# Substitutions in an antibody Fv directed at a phosphopantetheine-binding protein

The target was a phosphopantetheine-binding protein from Corynebacterium.

Target sequence: MTAQRDRVAEFVCEILYIDDEDLIDGDDTDLREFGLDSVRFMMLLDALELTGEEGVVQRIFAVPTIRTLVEETCRR

Starting Fv, numbered sequentially along each chain: VH: EVQLVESGGGLVQPGGSLRLSCAASGFTLSNHEMHWVRQAPGKGLEWVAYIFTYVNFASYADSVKGRFTISADTSKNTAYLQMNSLRAEDTAVYYCARPDDSDERGSGGALAYWGQGTLVTVSS VL: DIQMTQSPSSLSASVGDRVTITCRASQSIYNSLAWYQQKPGKAPKLLIYSASSLESGVPSRFSGSRSGTDFTLTISSLQPEDFATYYCQQTELGTPGTFGQGTKVEIK

Computed backbone of the complex, before any changes:
């Protein structure tokens, strides 16, 4: 869990051009604050090897956070 | 050059159906969002639906849920809006539009490219 | 859905005037707001994206700003071609792309 969280956070920070310090609410920081759009979302799905099935997409769109991304990587 | 051309508008009776087409050129639809936005005569802009073709995900305005379906045929580079159970309040010019995704940081979803619009009139 | 409250509904101004149009979002949308210009019989034209970023080819007299959930479009010195209707739109990923009701800018 900690290793997987760190990997997810690393991809998120790289793709959104941010540092851990920018995540003021930690894993619950809303990534839309940092310009998460369809292009960046596509890059995250590819990097995290997540499927684009409607359930996965809907859950991430509802709460677009590192915590949600980690949860989806564990669910796959 | 990015171009969007809508077609399929016309006069239809209440309860009828129409299918609108948005032919795209200058980009490949398979990796982009496509939106439909409508404008009733003398009124403001109303977002209707979008499709994110990379993951085949679609979302709709509450006013059209269950009646309208957005889809894409990437082999024809064309998006569609199937409109069923049409009502007088659906009378509008329908635009297709898409964001500009040429910036590495993204455009924030803003609609940089618009078609010319196609008129749908729902009247007895 | 996120509601966008745009004001004023219309305004009258002269060439050279400074014009300010505002939109308020019903909840936080961060910087996910666009401004559009529309002339009669034409499709909307994007002016500002991400609250304050100027679209390519748009004159520098147009600017956008944000304070919390309040967003402002400013035209520093109105020109004859600027008489049009202006719309804001919230553009958050995964949400309905709600528009404000529009502001018509007319010749005084």
């Amino acid at each position: 869990m900690t290793a997987q969280r760190d990997r997810v956070a690393e991809f998120v920070c790289e793709i959104l051009y941010i540092d851990d310090e920018d995540l003021i609410d930690g894993d619950d920081t809303d990534l839309r604050e940092f310009g998460l759009d369809s292009v960046r979302f596509m890059m995250l799905l590819d990097a995290l090897e997540l499927t684009g099935e409607e359930g996965v997409v809907q859950r991430i769109f509802a709460v677009p956070t590192i915590r949600t991304l980690v949860e989806e990587t564990c669910r796959r | 050059e990015v171009q969007l051309v809508e077609s399929g508008g016309g006069l239809v009776q209440p309860g009828g159906s129409l299918r609108l087409s948005c032919a795209a050129s200058g980009f490949t639809l398979s990796n982009h969002e496509m939106h439909w936005v409508r404008q009733a005569p003398g009124k403001g802009l109303e977002w209707v639906a979008y499709i994110f073709t990379y993951v085949n995900f679609a979302s709709y305005a509450d006013s059209v849920k269950g009646r309208f379906t957005i889809s894409a045929d990437t082999s024809k580079n064309t998006a569609y809006l199937q409109m069923n159970s049409l009502r007088a309040e659906d009378t509008a010019v329908y635009y297709c539009a898409r964001p500009d995704d040429s910036d590495e940081r993204g455009s924030g979803g803003a609609l940089a490219y618009w078609g010319q619009g196609t008129l749908v009139t729902v009247s007895s | 859905d996120i509601q966008m409250t745009q004001s004023p509904s219309s305004l009258s101004a002269s060439v050279g005037d400074r014009v300010t149009i505002t939109c308020r979002a019903s909840q936080s949308i961060y910087n996910s707001l666009a401004w559009y210009q529309q002339k009669p019989g034409k499709a909307p034209k994007l002016l500002i994206y991400s609250a304050s970023s100027l679209e390519s080819g748009v004159p520098s007299r147009f600017s956008g700003s944000r304070s919390g959930t309040d967003f402002t479009l400013t035209i520093s010195s109105l020109q004859p071609e600027d008489f049009a209707t202006y719309y804001c739109q919230q553009t958050e990923l995964g949400t309905p792309g709600t528009f404000g009701q529009g502001t018509k800018v007319e010749i005084k």

All structures and binding effects described here were predicted by computation, and none was measured.

## 1. Heavy p.Tyr54Glu

Heavy Tyr54 in CDR-H2, which lay against target Met42 and Leu45 and hydrogen-bonded to Asp46, was replaced by glutamate. Predicted binding was essentially unchanged, so the starting design remained the reference. Glutamate kept only the Met42 contact, while heavy Phe52 reached target Phe61 and heavy Val55 reached Met42, possibly offsetting the losses.

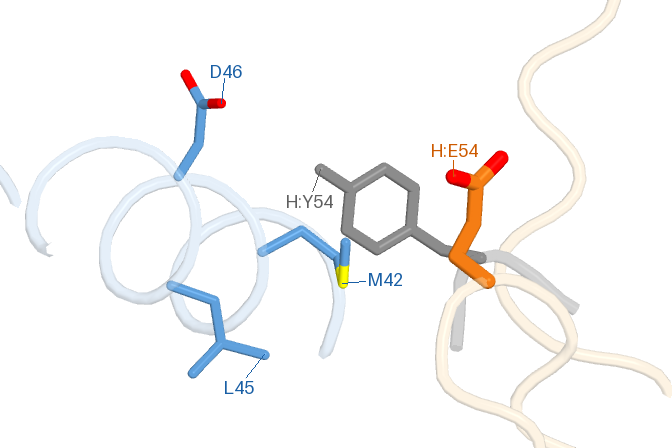
Heavy p.Tyr54Glu, with the old side chain in gray, the new one in orange, and target Met42, Leu45 and Asp46 in blue. The close-ups each come from a single predicted structure, whose polar contacts are dashed; the description keeps to bonds found in a majority of the models.

## 2. Heavy p.Pro99Asn

Asparagine replaced heavy Pro99, a CDR-H3 residue without a consistent target contact. Predicted binding improved, and this design became the reference.

Asn99 only grazed target Val39, but heavy Ser107 gained a backbone hydrogen bond to target Asp37. Heavy Asp101 lost its packing against target Val39, and heavy Phe52 and light Leu93 lost theirs against Phe41. The benefit was probably indirect, with asparagine allowing the loop to settle differently.

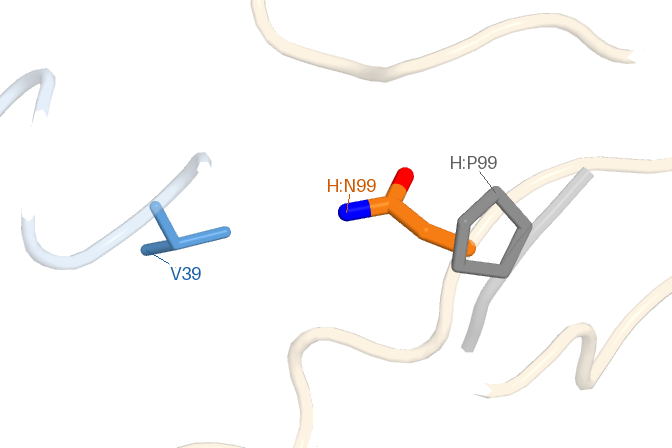
Heavy p.Pro99Asn beside target Val39.

## 3. Heavy p.Gly106Asp

Heavy Gly106 in CDR-H3, which brushed target Gly35, Asp37 and Arg40, became aspartate. The change left predicted binding about the same and was not retained.

Asp106 packed against target Gly35 and formed backbone hydrogen bonds with it and Asp37. Heavy Ser102 and Ser107 gained hydrogen bonds to target Arg40, as did heavy Arg105 to the backbone of target Leu16. Heavy Glu104 lost its hydrogen bond and packing with target Tyr17, which may have cancelled these gains.

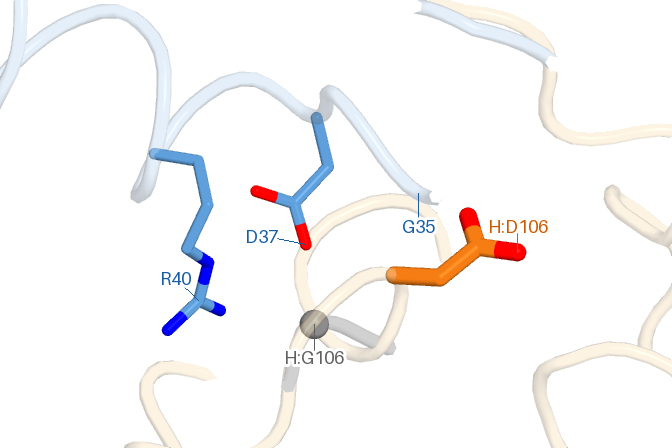
Heavy p.Gly106Asp with target Gly35, Asp37 and Arg40.

## 4. Heavy p.Arg105Lys

Lysine was substituted for heavy Arg105, which rested on target Tyr17 from CDR-H3. Predicted binding held steady, and the reference kept arginine. Lysine made the same contact, suggesting that either long, positively charged side chain served equally beside the aromatic ring.

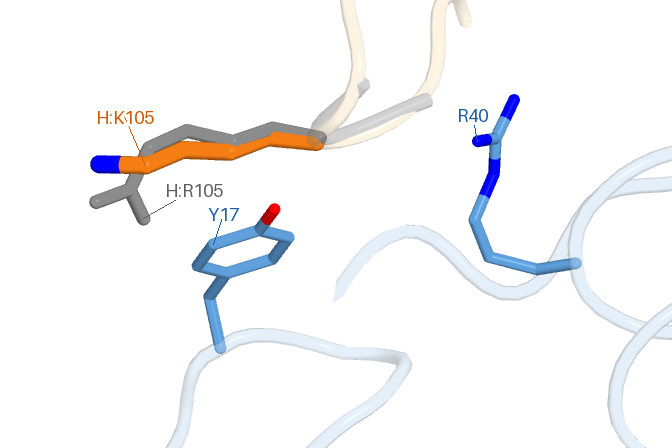
Heavy p.Arg105Lys near target Tyr17 and Arg40.

## 5. Heavy p.Glu33Ser

Heavy Glu33 in CDR-H1 both packed against and hydrogen-bonded to target Ser38. Changing it to serine greatly reduced predicted binding, and the reference stood. The resulting pose was too uncertain for contacts to be assigned. Serine may have been too short to reach the hydroxyl of Ser38.

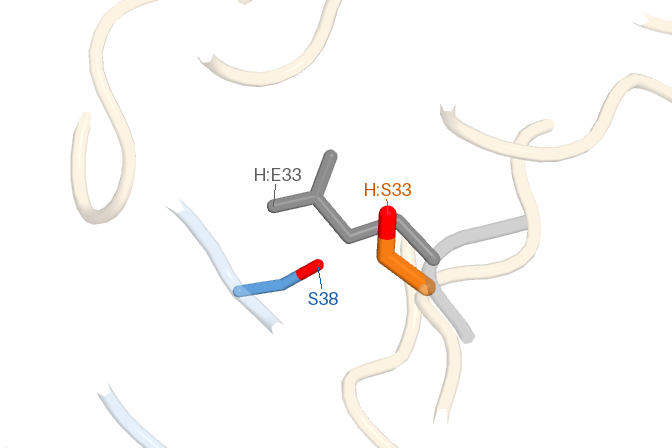
Heavy p.Glu33Ser and target Ser38.

## 6. Heavy p.Gly106Val

Valine replaced heavy Gly106, which had made only glancing contact with target Gly35, Asp37 and Arg40. Predicted binding was reduced, so glycine stayed.

Val106 packed against target Tyr17 and Gly35, and heavy Ser102 gained a backbone hydrogen bond to target Arg40. However, heavy Glu104 and Arg105 both lost their hold on Tyr17. Since aspartate had been tolerated here, the likely difficulty was valine's branched, nonpolar shape displacing its neighbours.

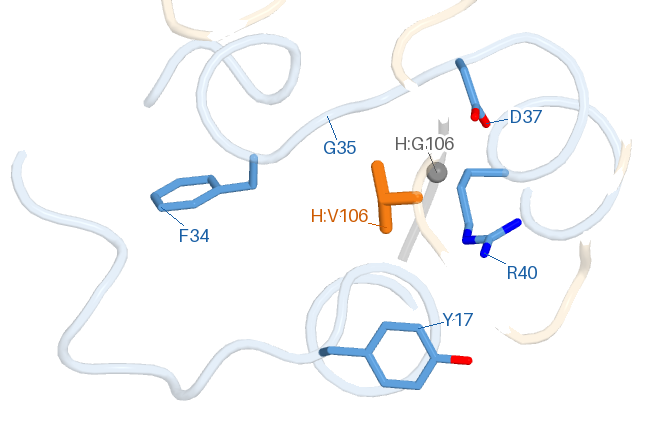
Heavy p.Gly106Val among target Tyr17, Phe34, Gly35, Asp37 and Arg40.

## 7. Heavy p.Glu33Gly

Glycine removed the side chain through which heavy Glu33 engaged target Ser38. A large reduction in predicted binding followed, and the change was discarded. As with serine, no reliable pose emerged, consistent with glutamate helping to anchor the antibody on the target.

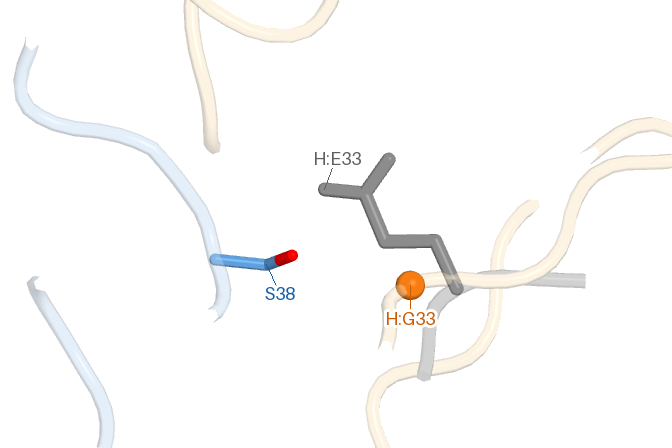
Heavy p.Glu33Gly and target Ser38.

## 8. Heavy p.Tyr50Asp

Heavy Tyr50 in CDR-H2, in marginal contact with target Phe61, was changed to aspartate. Predicted binding was comparable to that of the reference, which was kept.

Asp50 had no persistent partner on the target. Heavy Phe52, Tyr54 and Phe57 gained packing against target Phe61, Leu45 and Glu54, respectively. The tyrosine apparently contributed little that its aromatic neighbours could not supply.

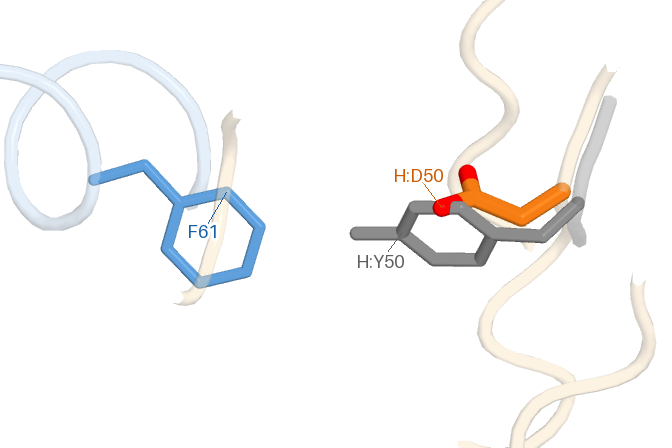
Heavy p.Tyr50Asp with target Phe61.

## 9. Heavy p.Arg105Pro

Proline took the place of heavy Arg105, whose packing partner was target Tyr17. This improved predicted binding, and the design became the reference, carrying both Asn99 and Pro105.

Pro105 nestled against target Leu16, Tyr17 and Gly35. Backbone hydrogen bonds formed from heavy Gly106 to target Gly35 and Asp37, and from heavy Ser102 to target Arg40, while heavy Glu104 released target Tyr17. A similar exchange had brought no benefit in design 3, so proline's nonpolar packing or its stiffening of the loop probably made the difference.

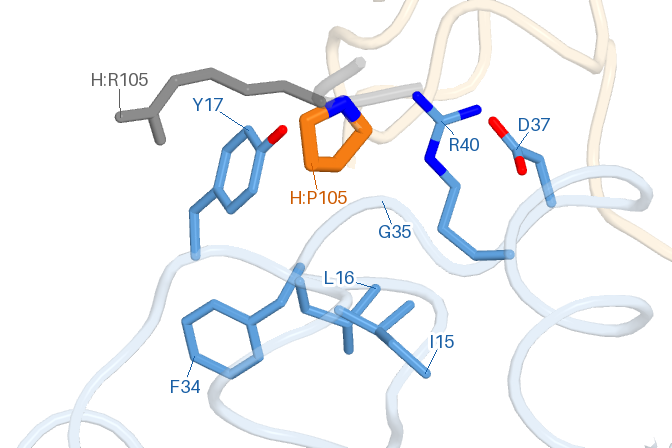
Heavy p.Arg105Pro with target residues including Leu16, Tyr17, Gly35, Asp37 and Arg40.

## 10. Heavy p.Ser102Gly

Heavy Ser102 in CDR-H3, linked to target Arg40 by a backbone hydrogen bond, became glycine. Predicted binding was effectively unchanged, and serine was retained. The bond survived, as expected for one that needs no side chain at this position, although heavy Asn31 lost contact with target Met42.

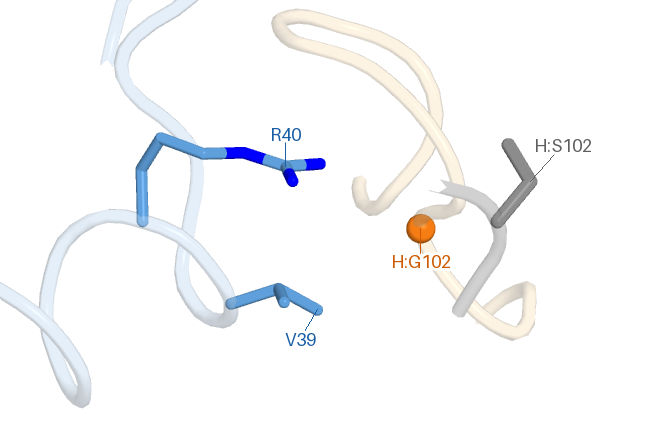
Heavy p.Ser102Gly near target Val39 and Arg40.

## 11. Heavy p.Asp103Gly

Glycine replaced heavy Asp103, which made a backbone hydrogen bond from CDR-H3 to target Tyr17. With predicted binding about level, the reference was kept. Gly103 preserved that bond and added another to target Arg40, suggesting that the acidic side chain was dispensable.

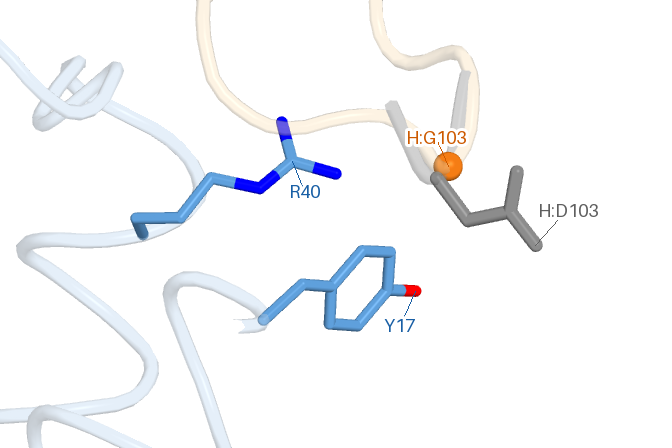
Heavy p.Asp103Gly beside target Tyr17 and Arg40.

## 12. Heavy p.Tyr54Trp

Heavy Tyr54, which in this reference touched target Met42 and hydrogen-bonded to Asp46, was enlarged to tryptophan. Predicted binding showed no clear shift, and the change was not adopted. Trp54 still met Met42 but lacked the Asp46 bond, and heavy Asn31 no longer packed against Met42. The larger ring seemed to find no additional useful surface.

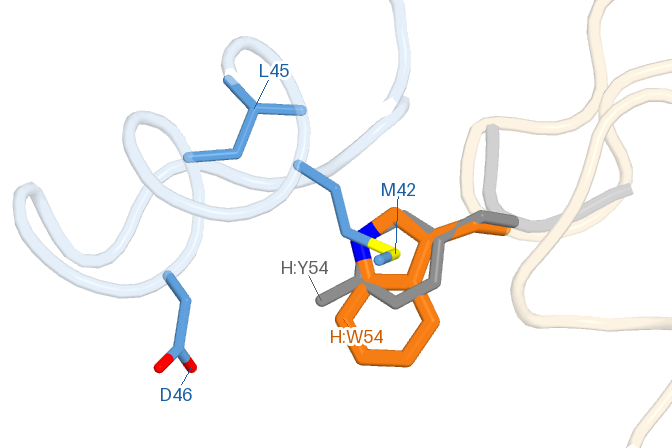
Heavy p.Tyr54Trp with target Met42, Leu45 and Asp46.

## 13. Heavy p.Glu33Leu

Leucine was substituted for heavy Glu33, the hydrogen-bonding and packing partner of target Ser38. Predicted binding was reduced, though less severely than in the serine and glycine designs, and glutamate stayed.

Leu33 lay against target Ser38 and Val39 without a hydrogen bond. Heavy Phe52 gained packing with target Phe41 and Phe61, and heavy Phe57 with target Glu54, whereas heavy Asn31, Val55 and Glu104 lost their respective contacts with target Met42, Val57 and Arg40. Bulk therefore appeared to replace part of glutamate's role, with the polar interaction still needed.

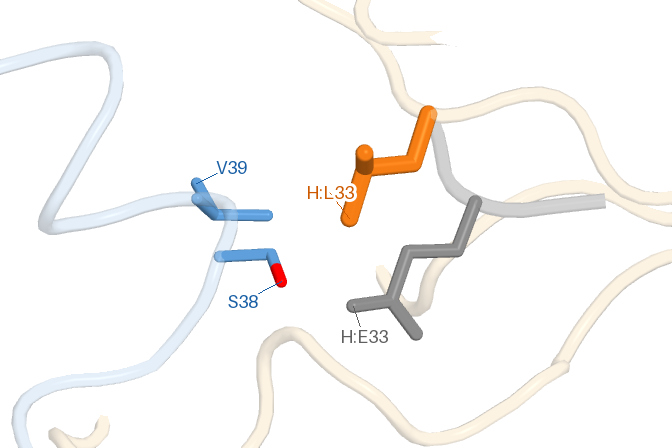
Heavy p.Glu33Leu beside target Ser38 and Val39.

## 14. Heavy p.Asn99Met

Heavy Asn99, which only skimmed target Ser38 and Val39, was changed to methionine. Predicted binding was sharply reduced, and the reference kept asparagine.

Met99 made no stable target contact, and heavy Val55 traded target Gly52 for Phe41. These small differences did not explain so large an effect. One possibility is that the base of CDR-H3 accommodates a compact polar residue better than either proline or a long nonpolar chain.

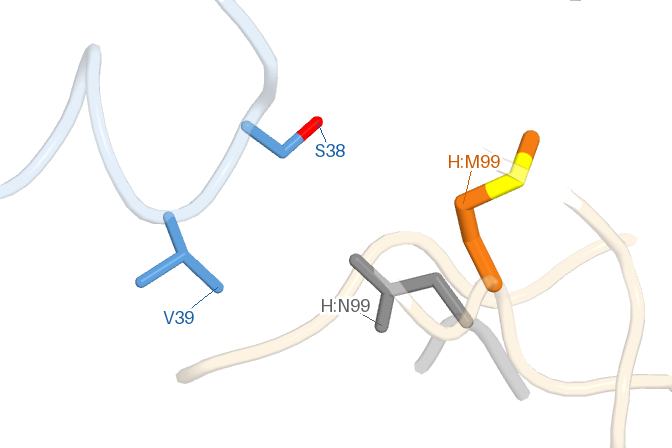
Heavy p.Asn99Met with target Ser38 and Val39.

## 15. Heavy p.Ser102Gln

Glutamine replaced heavy Ser102, whose backbone bonded to target Arg40. The design roughly matched the reference in predicted binding and was set aside. As with glycine, the bond persisted while heavy Asn31 lost target Met42, again implying that the side chain mattered little.

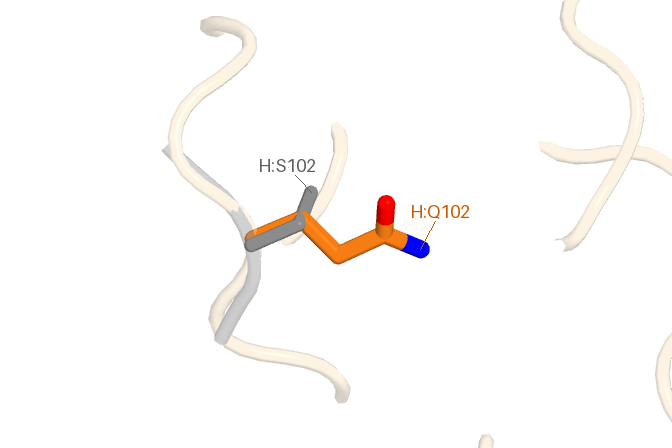
Close-up of heavy p.Ser102Gln, with no target residue near enough to be drawn.

## 16. Heavy p.Phe57Met

Heavy Phe57 in CDR-H2, which leaned on target Phe61, became methionine. No appreciable difference in predicted binding resulted, and phenylalanine was kept. Met57 packed against target Val57 instead, apparently exchanging one hydrophobic contact for another of similar value.

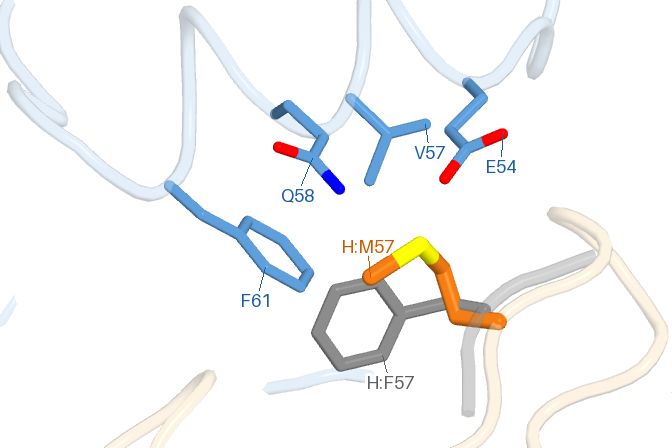
Heavy p.Phe57Met near target Glu54, Val57, Gln58 and Phe61.

## 17. Heavy p.Tyr54Lys

Lysine replaced heavy Tyr54, which contacted target Met42 and hydrogen-bonded to Asp46. Predicted binding remained much the same, leaving the reference in place. Lys54 packed against Met42 but formed no salt bridge with Asp46, and light Tyr30 lost its hydrogen bond to target Asp30. Every residue tried here had reached Met42, suggesting that this packing sufficed regardless of charge.

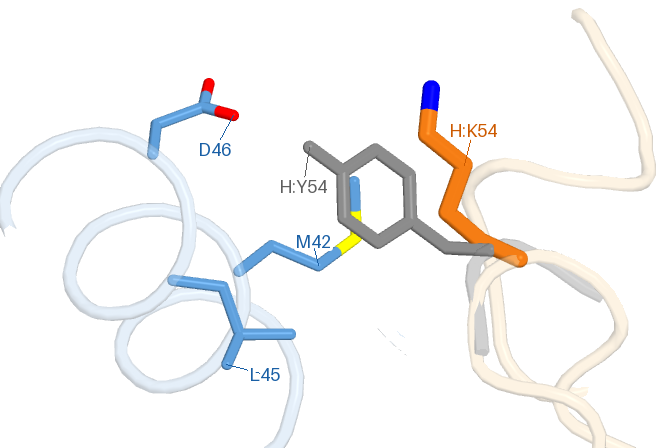
Heavy p.Tyr54Lys with target Met42, Leu45 and Asp46.

## The best design and what the target favored

Design 9 was the best overall. It combined heavy p.Pro99Asn and p.Arg105Pro, and its predicted binding was greatly improved over the start, with a confidently modelled interface.

Final sequence: VH: EVQLVESGGGLVQPGGSLRLSCAASGFTLSNHEMHWVRQAPGKGLEWVAYIFTYVNFASYADSVKGRFTISADTSKNTAYLQMNSLRAEDTAVYYCARNDDSDEPGSGGALAYWGQGTLVTVSS VL: DIQMTQSPSSLSASVGDRVTITCRASQSIYNSLAWYQQKPGKAPKLLIYSASSLESGVPSRFSGSRSGTDFTLTISSLQPEDFATYYCQQTELGTPGTFGQGTKVEIK

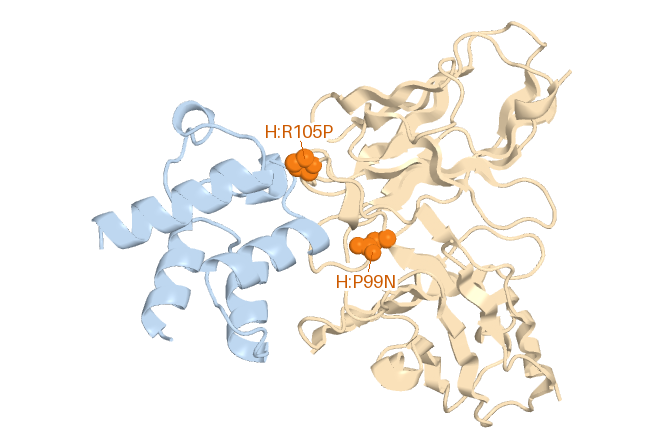
The final complex, with the target in pale blue, the binder in pale orange and the side chains that differ from the start as orange spheres.

The predictions favored glutamate at heavy 33, able to reach and hydrogen-bond to target Ser38, and compact, polar asparagine at heavy 99 despite its slight contact. They also favored proline at heavy 105 against target Leu16, Tyr17 and Gly35. The surrounding loop engaged target Tyr17, Gly35, Asp37 and Arg40 through backbone hydrogen bonds, so its shape probably mattered more than the side chains at heavy 102 and 103.

Heavy Phe52, Tyr54, Val55 and Phe57 covered a largely nonpolar surface including target Met42, Val57 and Phe61, and the changes tried in CDR-H2 were all tolerated. Light Tyr30 contacted target Asp30, Arg32 and Glu33, light Glu92 formed a salt bridge with Arg32, and light Leu93 lay against target Leu36, Asp37, Ser38 and Phe61. The light chain was never varied, so its preferences remained untested.

The predictions weighed most strongly against very small residues at heavy 33 and methionine at heavy 99, and also disfavored leucine at heavy 33 and valine at heavy 106. Added contacts alone did not reliably improve predicted binding.